A glycine is the most distinctive residue at this site on a bacterial acyl carrier protein. It sits in a loop flanked by acidic and greasy side chains, and having no side chain of its own, it leaves its backbone open to a partner. The binder here was a 124-residue nanobody, mutated round by round, with the best design so far serving as the parent sequence. Nothing was measured: the structures were predictions, and every effect on binding was computed from them.

Target: MDRNEIFEKVKKVFVEEFELDGNQIKKESHIFEELGLDSLDSVDLIVALEKEFNFKIDRAKDGPVITQIRTIEDILNYIESKKQSL

Starting nanobody: QVQLQESGGGLVQAGGSLRLSCAASGRLGDRPNMGWFRQAPGKEREFVAAININRGITYDADSVKGRFAISRDNAKNTVYLQMNSLKPEDTAVYYCAATDRSALQTTDGSYDYWGQGTQVTVSS

Predicted structure:
């Protein structure tokens, strides 16, 4: 799965889970400061990403990386790292 | 129960300005968004702008970006739409909308509360 395919799936999650316009969503988009998600939305986002990509996030192992995610690009980087380690 | 009341519509010449207001009565919730939509005759209702009330984060439709600005006054429970450089194609009924969700929704189905609308007419 290449990076563009990952991006389209991530965009789908944001559009479907949070009812955003796909045109709002760019790789550089800031999840909290531009798209307006908050900490409650982060819980739903994690669950939706796990479902879309069929993996489980290990909070003990990945917690520090997850807390630093700010942009769509950061999500793409994280998913790529998980797919390579699986 | 939330009620939304728009005001400030009217007739204006192309190139002119108007400011719309939307006063909310009642509590919108813990994480509200408010937005503006418009509907021209014979067209679908379209998104104009939205604001996250708690943080003041805004998003504008491409068709109005740089010309319109959404803002808020939380002390008055009011949201504004400043419309500058108006064009005849901006002629529409403008609706205020609100919902209790943090993410900036741009589809009309995402909003729970709606005002009755205010007419804006831009003459050439």
């Amino acid at each position: 799965m290449d990076r563009n395919e990952i991006f389209e799936k991530v965009k789908k999650v944001f559009v479907e889970e949070f009812e955003l316009d796909g045109n709002q969503i760019k790789k550089e988009s800031h999840i909290f400061e531009e798209l307006g998600l908050d900490s409650l939305d982060s819980v739903d986002l994690i669950v939706a990403l796990e479902k879309e990509f069929n993996f489980k996030i290990d909070r003990a192992k990945d917690g520090p990386v997850i807390t630093q995610i700010r942009t769509i690009e950061d999500i793409l980087n994280y998913i790529e790292s998980k797919k390579q380690s699986l | 129960q939330v009620q939304l009341q728009e005001s400030g519509g009217g007739l204006v010449q192309a190139g002119g300005s108007l400011r719309l207001s939307c006063a909310a009565s009642g509590r919108l919730g813990d994480r509200p968004n408010m937005g503006w939509f418009r509907q021209a005759p014979g067209k679908e209702r379209e998104f104009v702008a939205a604001i996250n009330i708690n943080r003041g984060i805004t998003y504008d439709a491409d068709s109005v970006k740089g010309r319109f600005a959404i803002s808020r006054d939380n002390a008055k429970n009011t949201v504004y739409l400043q419309m500058n450089s108006l064009k005849p194609e901006d002629t529409a009924v403008y609706y205020c909308a609100a919902t209790d969700r943090s993410a900036l929704q741009t589809t009309d189905g995402s909003y729970d509360y709606w005002g009755q609308g205010t007419q804006v007419t831009v003459s050439s």

Numbering runs sequentially along each chain, with no antibody scheme applied. In the starting model, the nanobody's CDR1 reached the target's D38, L40 and D41. CDR2 lay against Q24 and the loop around the glycine, G36, while CDR3 stretched from that loop across to the target's E19 and D21.

## Round 1: R31D/Y59L

In the R31D/Y59L variant, the nanobody's predicted hold on the target was far weaker. R31, in CDR1, had formed salt bridges with the target's D38 and D41 and rested against L40, while Y59, in CDR2, had leaned on the target's Q24. The variant had no reliable binding pose. Putting a negative charge beside two aspartates is a plausible cause, but the mutations came together, so neither can be blamed alone. The parent sequence stayed.

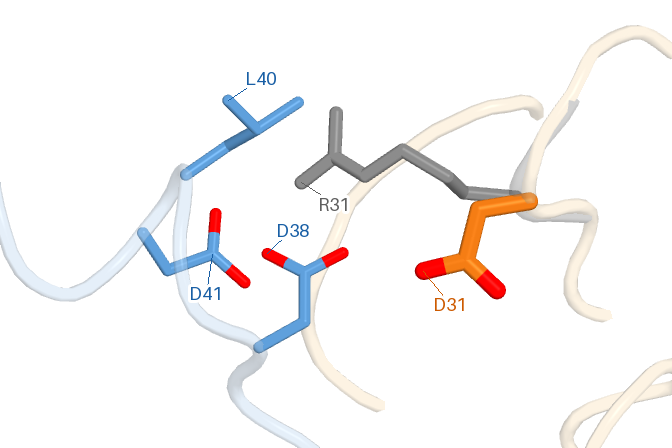
R31D, laid onto the parent's pose near the target's D38, L40 and D41, with the old side chain in gray, the new one in orange and target residues in blue. Only one of the repeated predictions is pictured each time, with dashes for its possible hydrogen bonds; the text goes by what most predictions agree on, which may be fewer bonds.

## Round 2: Q105G

In terms of predicted binding, Q105G was an improvement over the parent sequence. The CDR3 glutamine had only grazed the target's F18, E19 and L20, and the glycine still brushed E19 and L20. Elsewhere, the nanobody lost R101's salt bridge with E19, A103's packing against L37 and T106's hydrogen bond to the D21 backbone. The contacts therefore don't explain the gain, though glycine may have let the loop bend more comfortably. Q105G was carried forward.

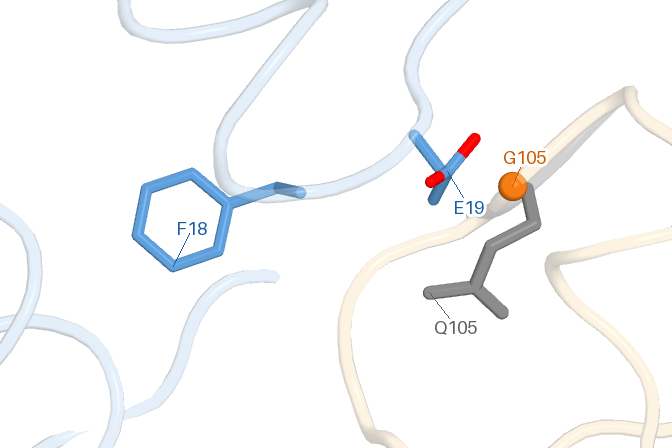
Q105G beside the target's F18 and E19.

## Round 3: G109R

G109R left predicted affinity about where it was. G109, in CDR3, had made no lasting contact with the target, and the arginine only skimmed the target's E19. A positive charge suits an acidic surface in principle, but this one apparently stayed too peripheral to matter. It was not kept.

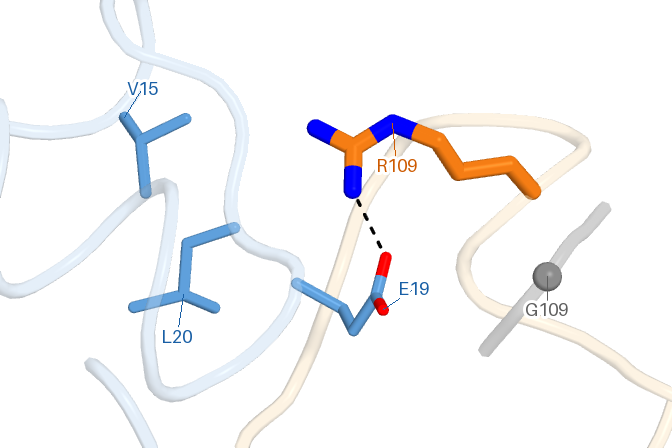
G109R near the target's V15, E19 and L20.

## Round 4: Y59H

Versus the parent sequence, the Y59H variant was predicted to be about as good a binder. The smaller histidine gave up the tyrosine's contact with the target's Q24. Meanwhile, in CDR3, A103 picked up packing against the target's L20, and T106 gained a backbone hydrogen bond to Q24. These shifts may have offset the loss. The parent kept its tyrosine.

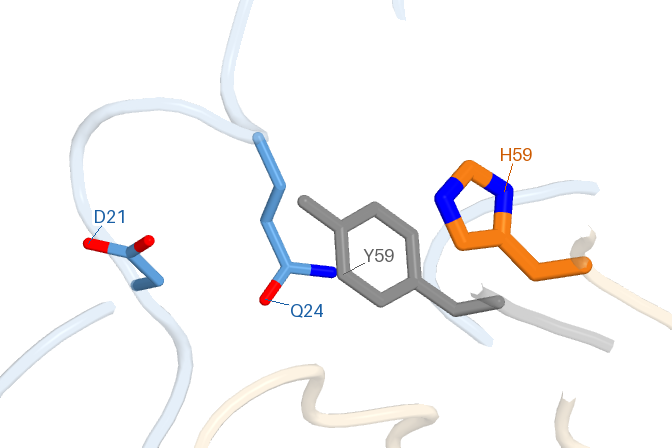
Y59H beside the target's D21 and Q24.

## Round 5: S110R

With S110R, the modelled grip on the target was stronger. In the current parent, this CDR3 serine hardly reached the target's E19. The arginine lay against both F18 and E19 and made a hydrogen bond to the F18 backbone. Other parts of the nanobody settled in too, with Y59 packing against D21, A103 against L37 and L104 against L35.

Arginine is long enough to cross a gap that serine cannot, and it offers both a nonpolar stem and a hydrogen-bonding tip. That reach probably helped, since the model showed no salt bridge for it. S110R joined Q105G in the parent sequence.

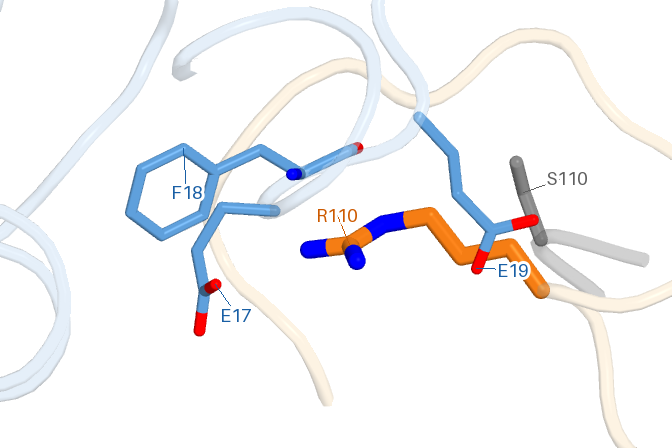
S110R with the target's E17, F18 and E19.

## Round 6: G109R

On the new parent, G109R was a step backward for predicted binding. Where the glycine had just brushed the target's E19, the arginine now packed against it and formed a salt bridge. However, the nanobody's Y59 lost both its packing and a hydrogen bond that it made to the target's D21 in the parent.

The new ion pair may have pulled the nanobody away from a more useful contact. A mutation that had been neutral in round 3 was costly once R110 sat next door, and it was dropped.

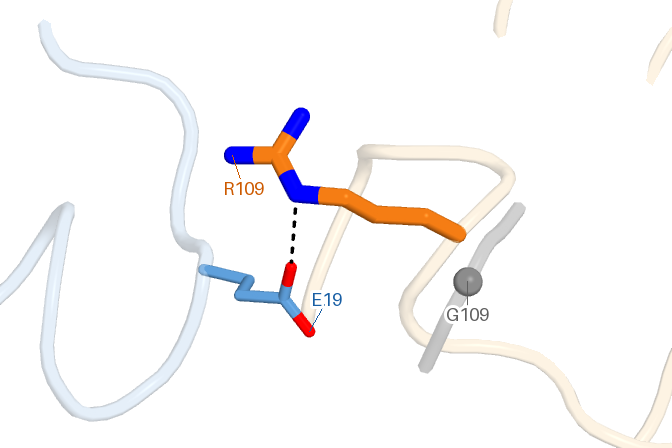
G109R beside the target's E19.

## Round 7: Y59W

Y59W sharply weakened predicted affinity. The CDR2 tyrosine had been hydrogen-bonded to the target's D21 and packed against D21 and Q24, whereas the tryptophan variant found no dependable pose. Tryptophan is broader and has no hydroxyl, so it probably could neither fit the same space nor reproduce the bond. Y59 stayed.

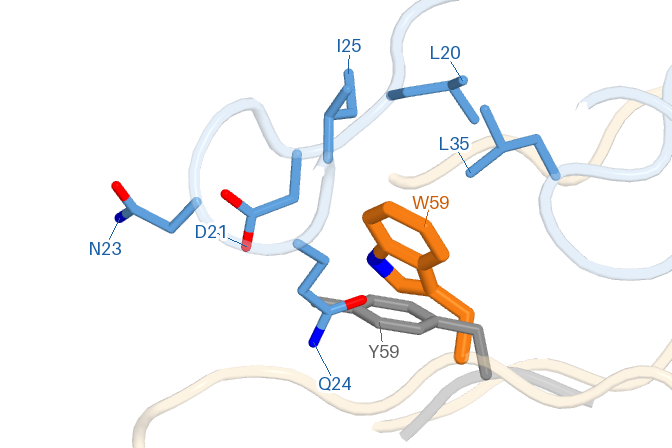
Y59W among the target's L20, D21, N23, Q24, I25 and L35.

## Round 8: R101Q

The R101Q variant was expected to bind about as well as its parent. R101, in CDR3, had lost its salt bridge in round 2 and here only grazed the target's E19; the glutamine made no persistent contact. L104's packing against the target's L35 and T106's hydrogen bond to the D21 backbone also disappeared, at no clear cost. The charge at 101 seemed dispensable by this stage, but removing it brought no gain, so the parent was unchanged.

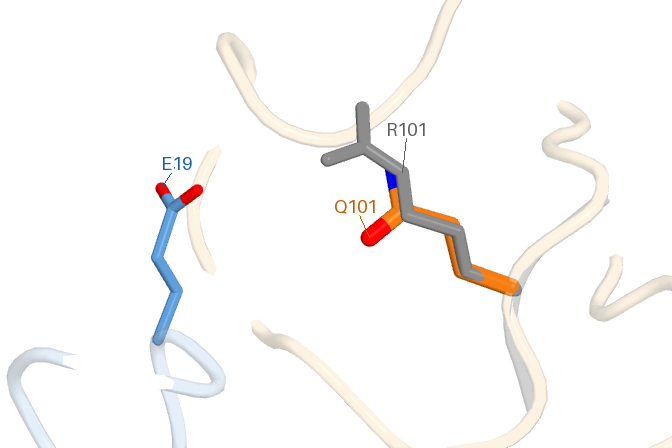
R101Q near the target's E19.

## Round 9: T107L

In the T107L variant, the computed hold on the target was weaker. T107, in CDR3, had both packed against the target's E19 and hydrogen-bonded to it. Leucine preserved only the packing. The nanobody's R101 and R110 each gained a salt bridge with E19, yet that did not make up the difference. A small hydroxyl-bearing residue seems a better neighbour for this glutamate than a larger hydrocarbon, and the threonine was retained.

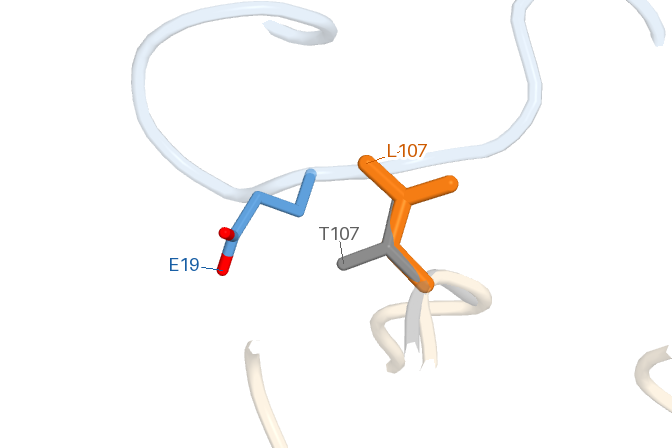
T107L against the target's E19.

## Round 10: A103I/T107K

For predicted binding, A103I/T107K was a large step down from the parent sequence. A103, in CDR3, had nestled against the target's F18 and L37 while making a backbone-to-backbone hydrogen bond with G36. Isoleucine extended the packing to L20 and D41 but lost that bond. Lysine at 107 still touched E19, without the threonine's hydrogen bond or a salt bridge to replace it. Y59 also let go of the target's D21, and L104 stopped packing against L35.

The extra bulk may have propped the loop away from the target, although the two mutations' effects cannot be separated. Both were discarded.

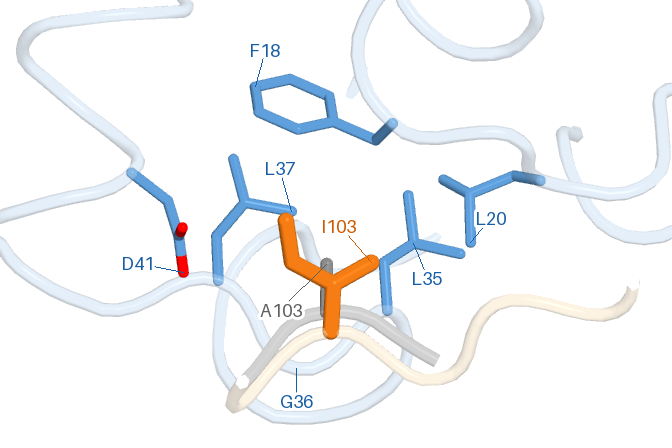
A103I among the target's F18, L20, L35, G36, L37 and D41.

## Round 11: S102H

S102H greatly reduced predicted affinity. The CDR3 serine had made a hydrogen bond to the backbone of the target's G36 and sat against D38. With histidine there, no convincing complex emerged. Histidine can form hydrogen bonds too, but its ring was probably too large for a spot so close to the target's main chain. The serine stayed.

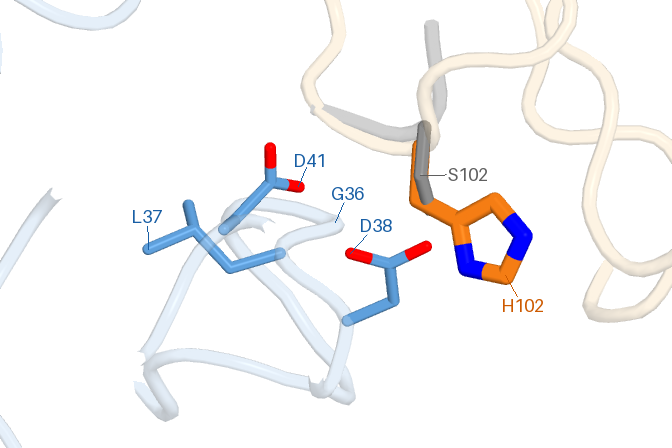
S102H by the target's G36, L37, D38 and D41.

## Round 12: Y59F

Compared with the parent sequence, the Y59F variant was predicted to be the weaker binder. Phenylalanine kept the ring's packing against the target's D21 and Q24 but lost the hydrogen bond to D21. Since the two side chains differ only by a hydroxyl, this was good evidence that the bond mattered. Histidine may have been tolerated in round 4 because that earlier parent had no such bond to lose. Y59F was not kept.

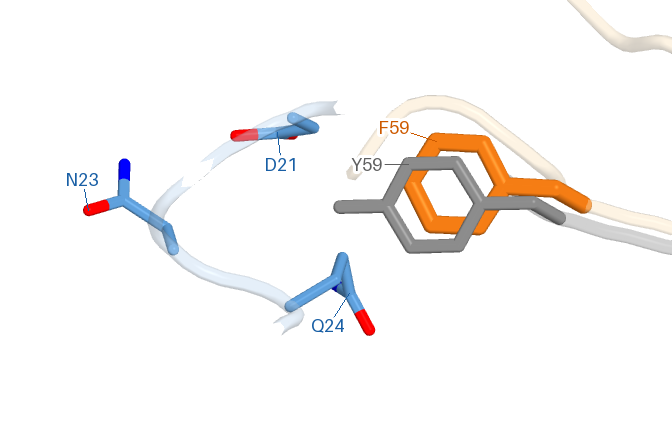
Y59F beside the target's D21, N23 and Q24.

## Round 13: N33T/T106V

With N33T/T106V, the nanobody's predicted hold was stronger. Position 33, in CDR1, had no regular contact with the target as either asparagine or threonine. In CDR3, V106 preserved the threonine's backbone-to-backbone hydrogen bond with the target's E19 and its packing against D21, but lost the hydrogen bond to the D21 backbone.

Valine has nearly the same shape as threonine, which may be why the swap was accommodated. No new contact accounted for the gain, however, and neither mutation was tested alone. Both entered the parent sequence.

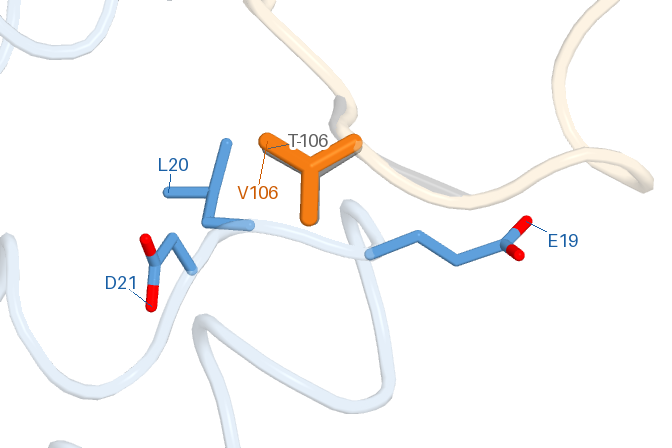
T106V alongside the target's E19, L20 and D21.

## Round 14: T107L

On this parent, T107L was a major setback for modelled binding. T107 had still been packed against and hydrogen-bonded to the target's E19, and this time the leucine variant could not be placed reliably on the target. The direction matched round 9. The loss may have been larger because V106 had already removed a neighbouring hydrogen bond. T107 stayed again.

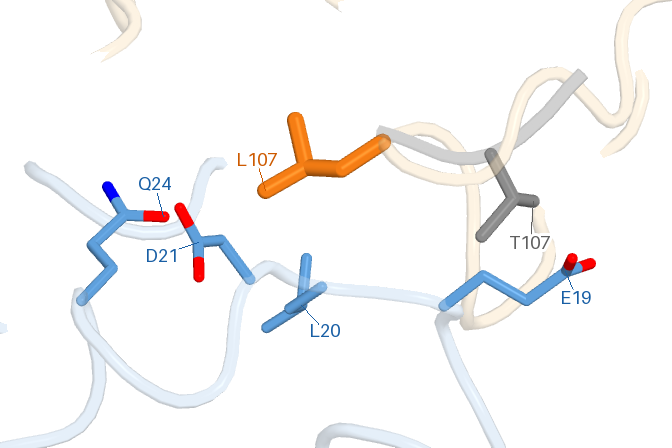
T107L, laid onto the parent's pose near the target's E19, L20, D21 and Q24.

## Round 15: S102I

S102I cut predicted affinity severely. The serine had been bonded to the target's G36 backbone and tucked against D38, and the isoleucine variant had no trustworthy pose. Isoleucine removed the hydroxyl and added branched bulk beside an aspartate. Together with the histidine result, this suggested that position 102 had little room for a larger side chain, polar or not. The parent was unchanged.

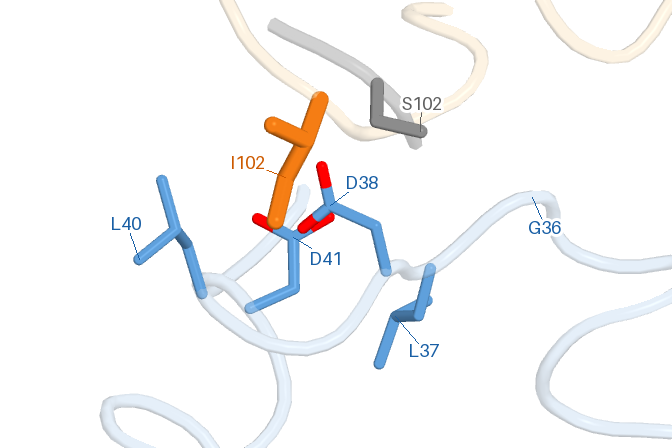
S102I, laid onto the parent's pose by the target's G36, L37, D38, L40 and D41.

## Round 16: G105E

Versus the parent sequence, the G105E variant was predicted to be a far weaker binder. The CDR3 glycine had lightly touched the target's F18, E19 and L20; with glutamate, no well-defined pose remained. The similarly sized glutamine had been workable in the starting nanobody, so bulk alone is an unlikely explanation. Repulsion from the target's E19 probably contributed. G105 was kept.

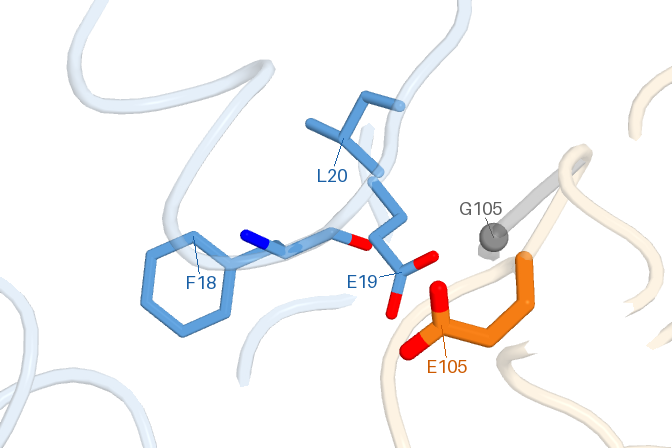
G105E, laid onto the parent's pose near the target's F18, E19 and L20.

## The final design

The best design overall came from round 13 and carried N33T/Q105G/T106V/S110R. It was predicted to bind far better than the starting nanobody, with a well-defined modelled interface.

Final nanobody: QVQLQESGGGLVQAGGSLRLSCAASGRLGDRPTMGWFRQAPGKEREFVAAININRGITYDADSVKGRFAISRDNAKNTVYLQMNSLKPEDTAVYYCAATDRSALGVTDGRYDYWGQGTQVTVSS

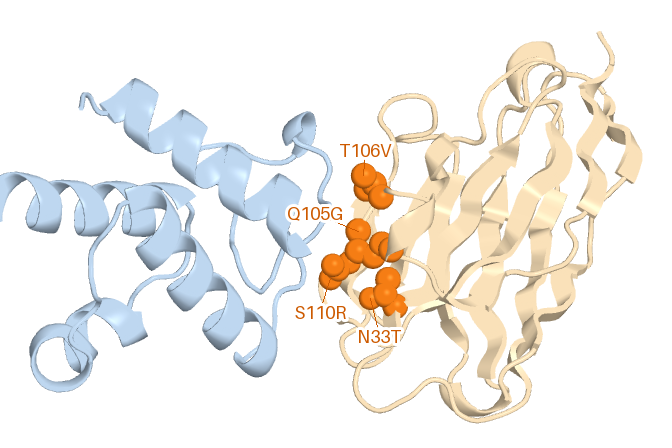
The whole final complex, with the target in pale blue, the nanobody in pale orange and the side chains that differ from the start as orange spheres.

## What this target wants

The predictions favor a binder that lies close to the target's backbone. Around the target's G36, that means a small hydrogen-bonding serine at nanobody position 102, with main-chain bonds from A103 to G36 and from L104 to L35. A103 also packs against F18 and L37, and a compact residue looks safest there, though it was only changed as part of a pair.

Around the target's E19 and D21, the models favor well-placed polar groups: the hydroxyl of T107 for E19, the hydroxyl of Y59 for D21, and the long R110 side chain for the F18 backbone. Glycine is preferred at 105, and valine is accommodated at 106, where the bond to E19 comes from the main chain.

The rest of the modelled interface rests on the nanobody's R31, paired with D38 and D41; R55, bonded to the backbone of F32, G36 and L37; and I57, packed against E33 and E34. None was changed on its own, so their value is inferred mainly from their contacts.

The predictions argue against bulk at 102, tryptophan or phenylalanine at 59, leucine at 107, and negative charge at 105 and probably at 31. They also give little reason to add positive charge simply because the target is acidic: the variants that gained salt bridges to E19 also lost a hydrogen bond from Y59 or T107, and were predicted to bind less well.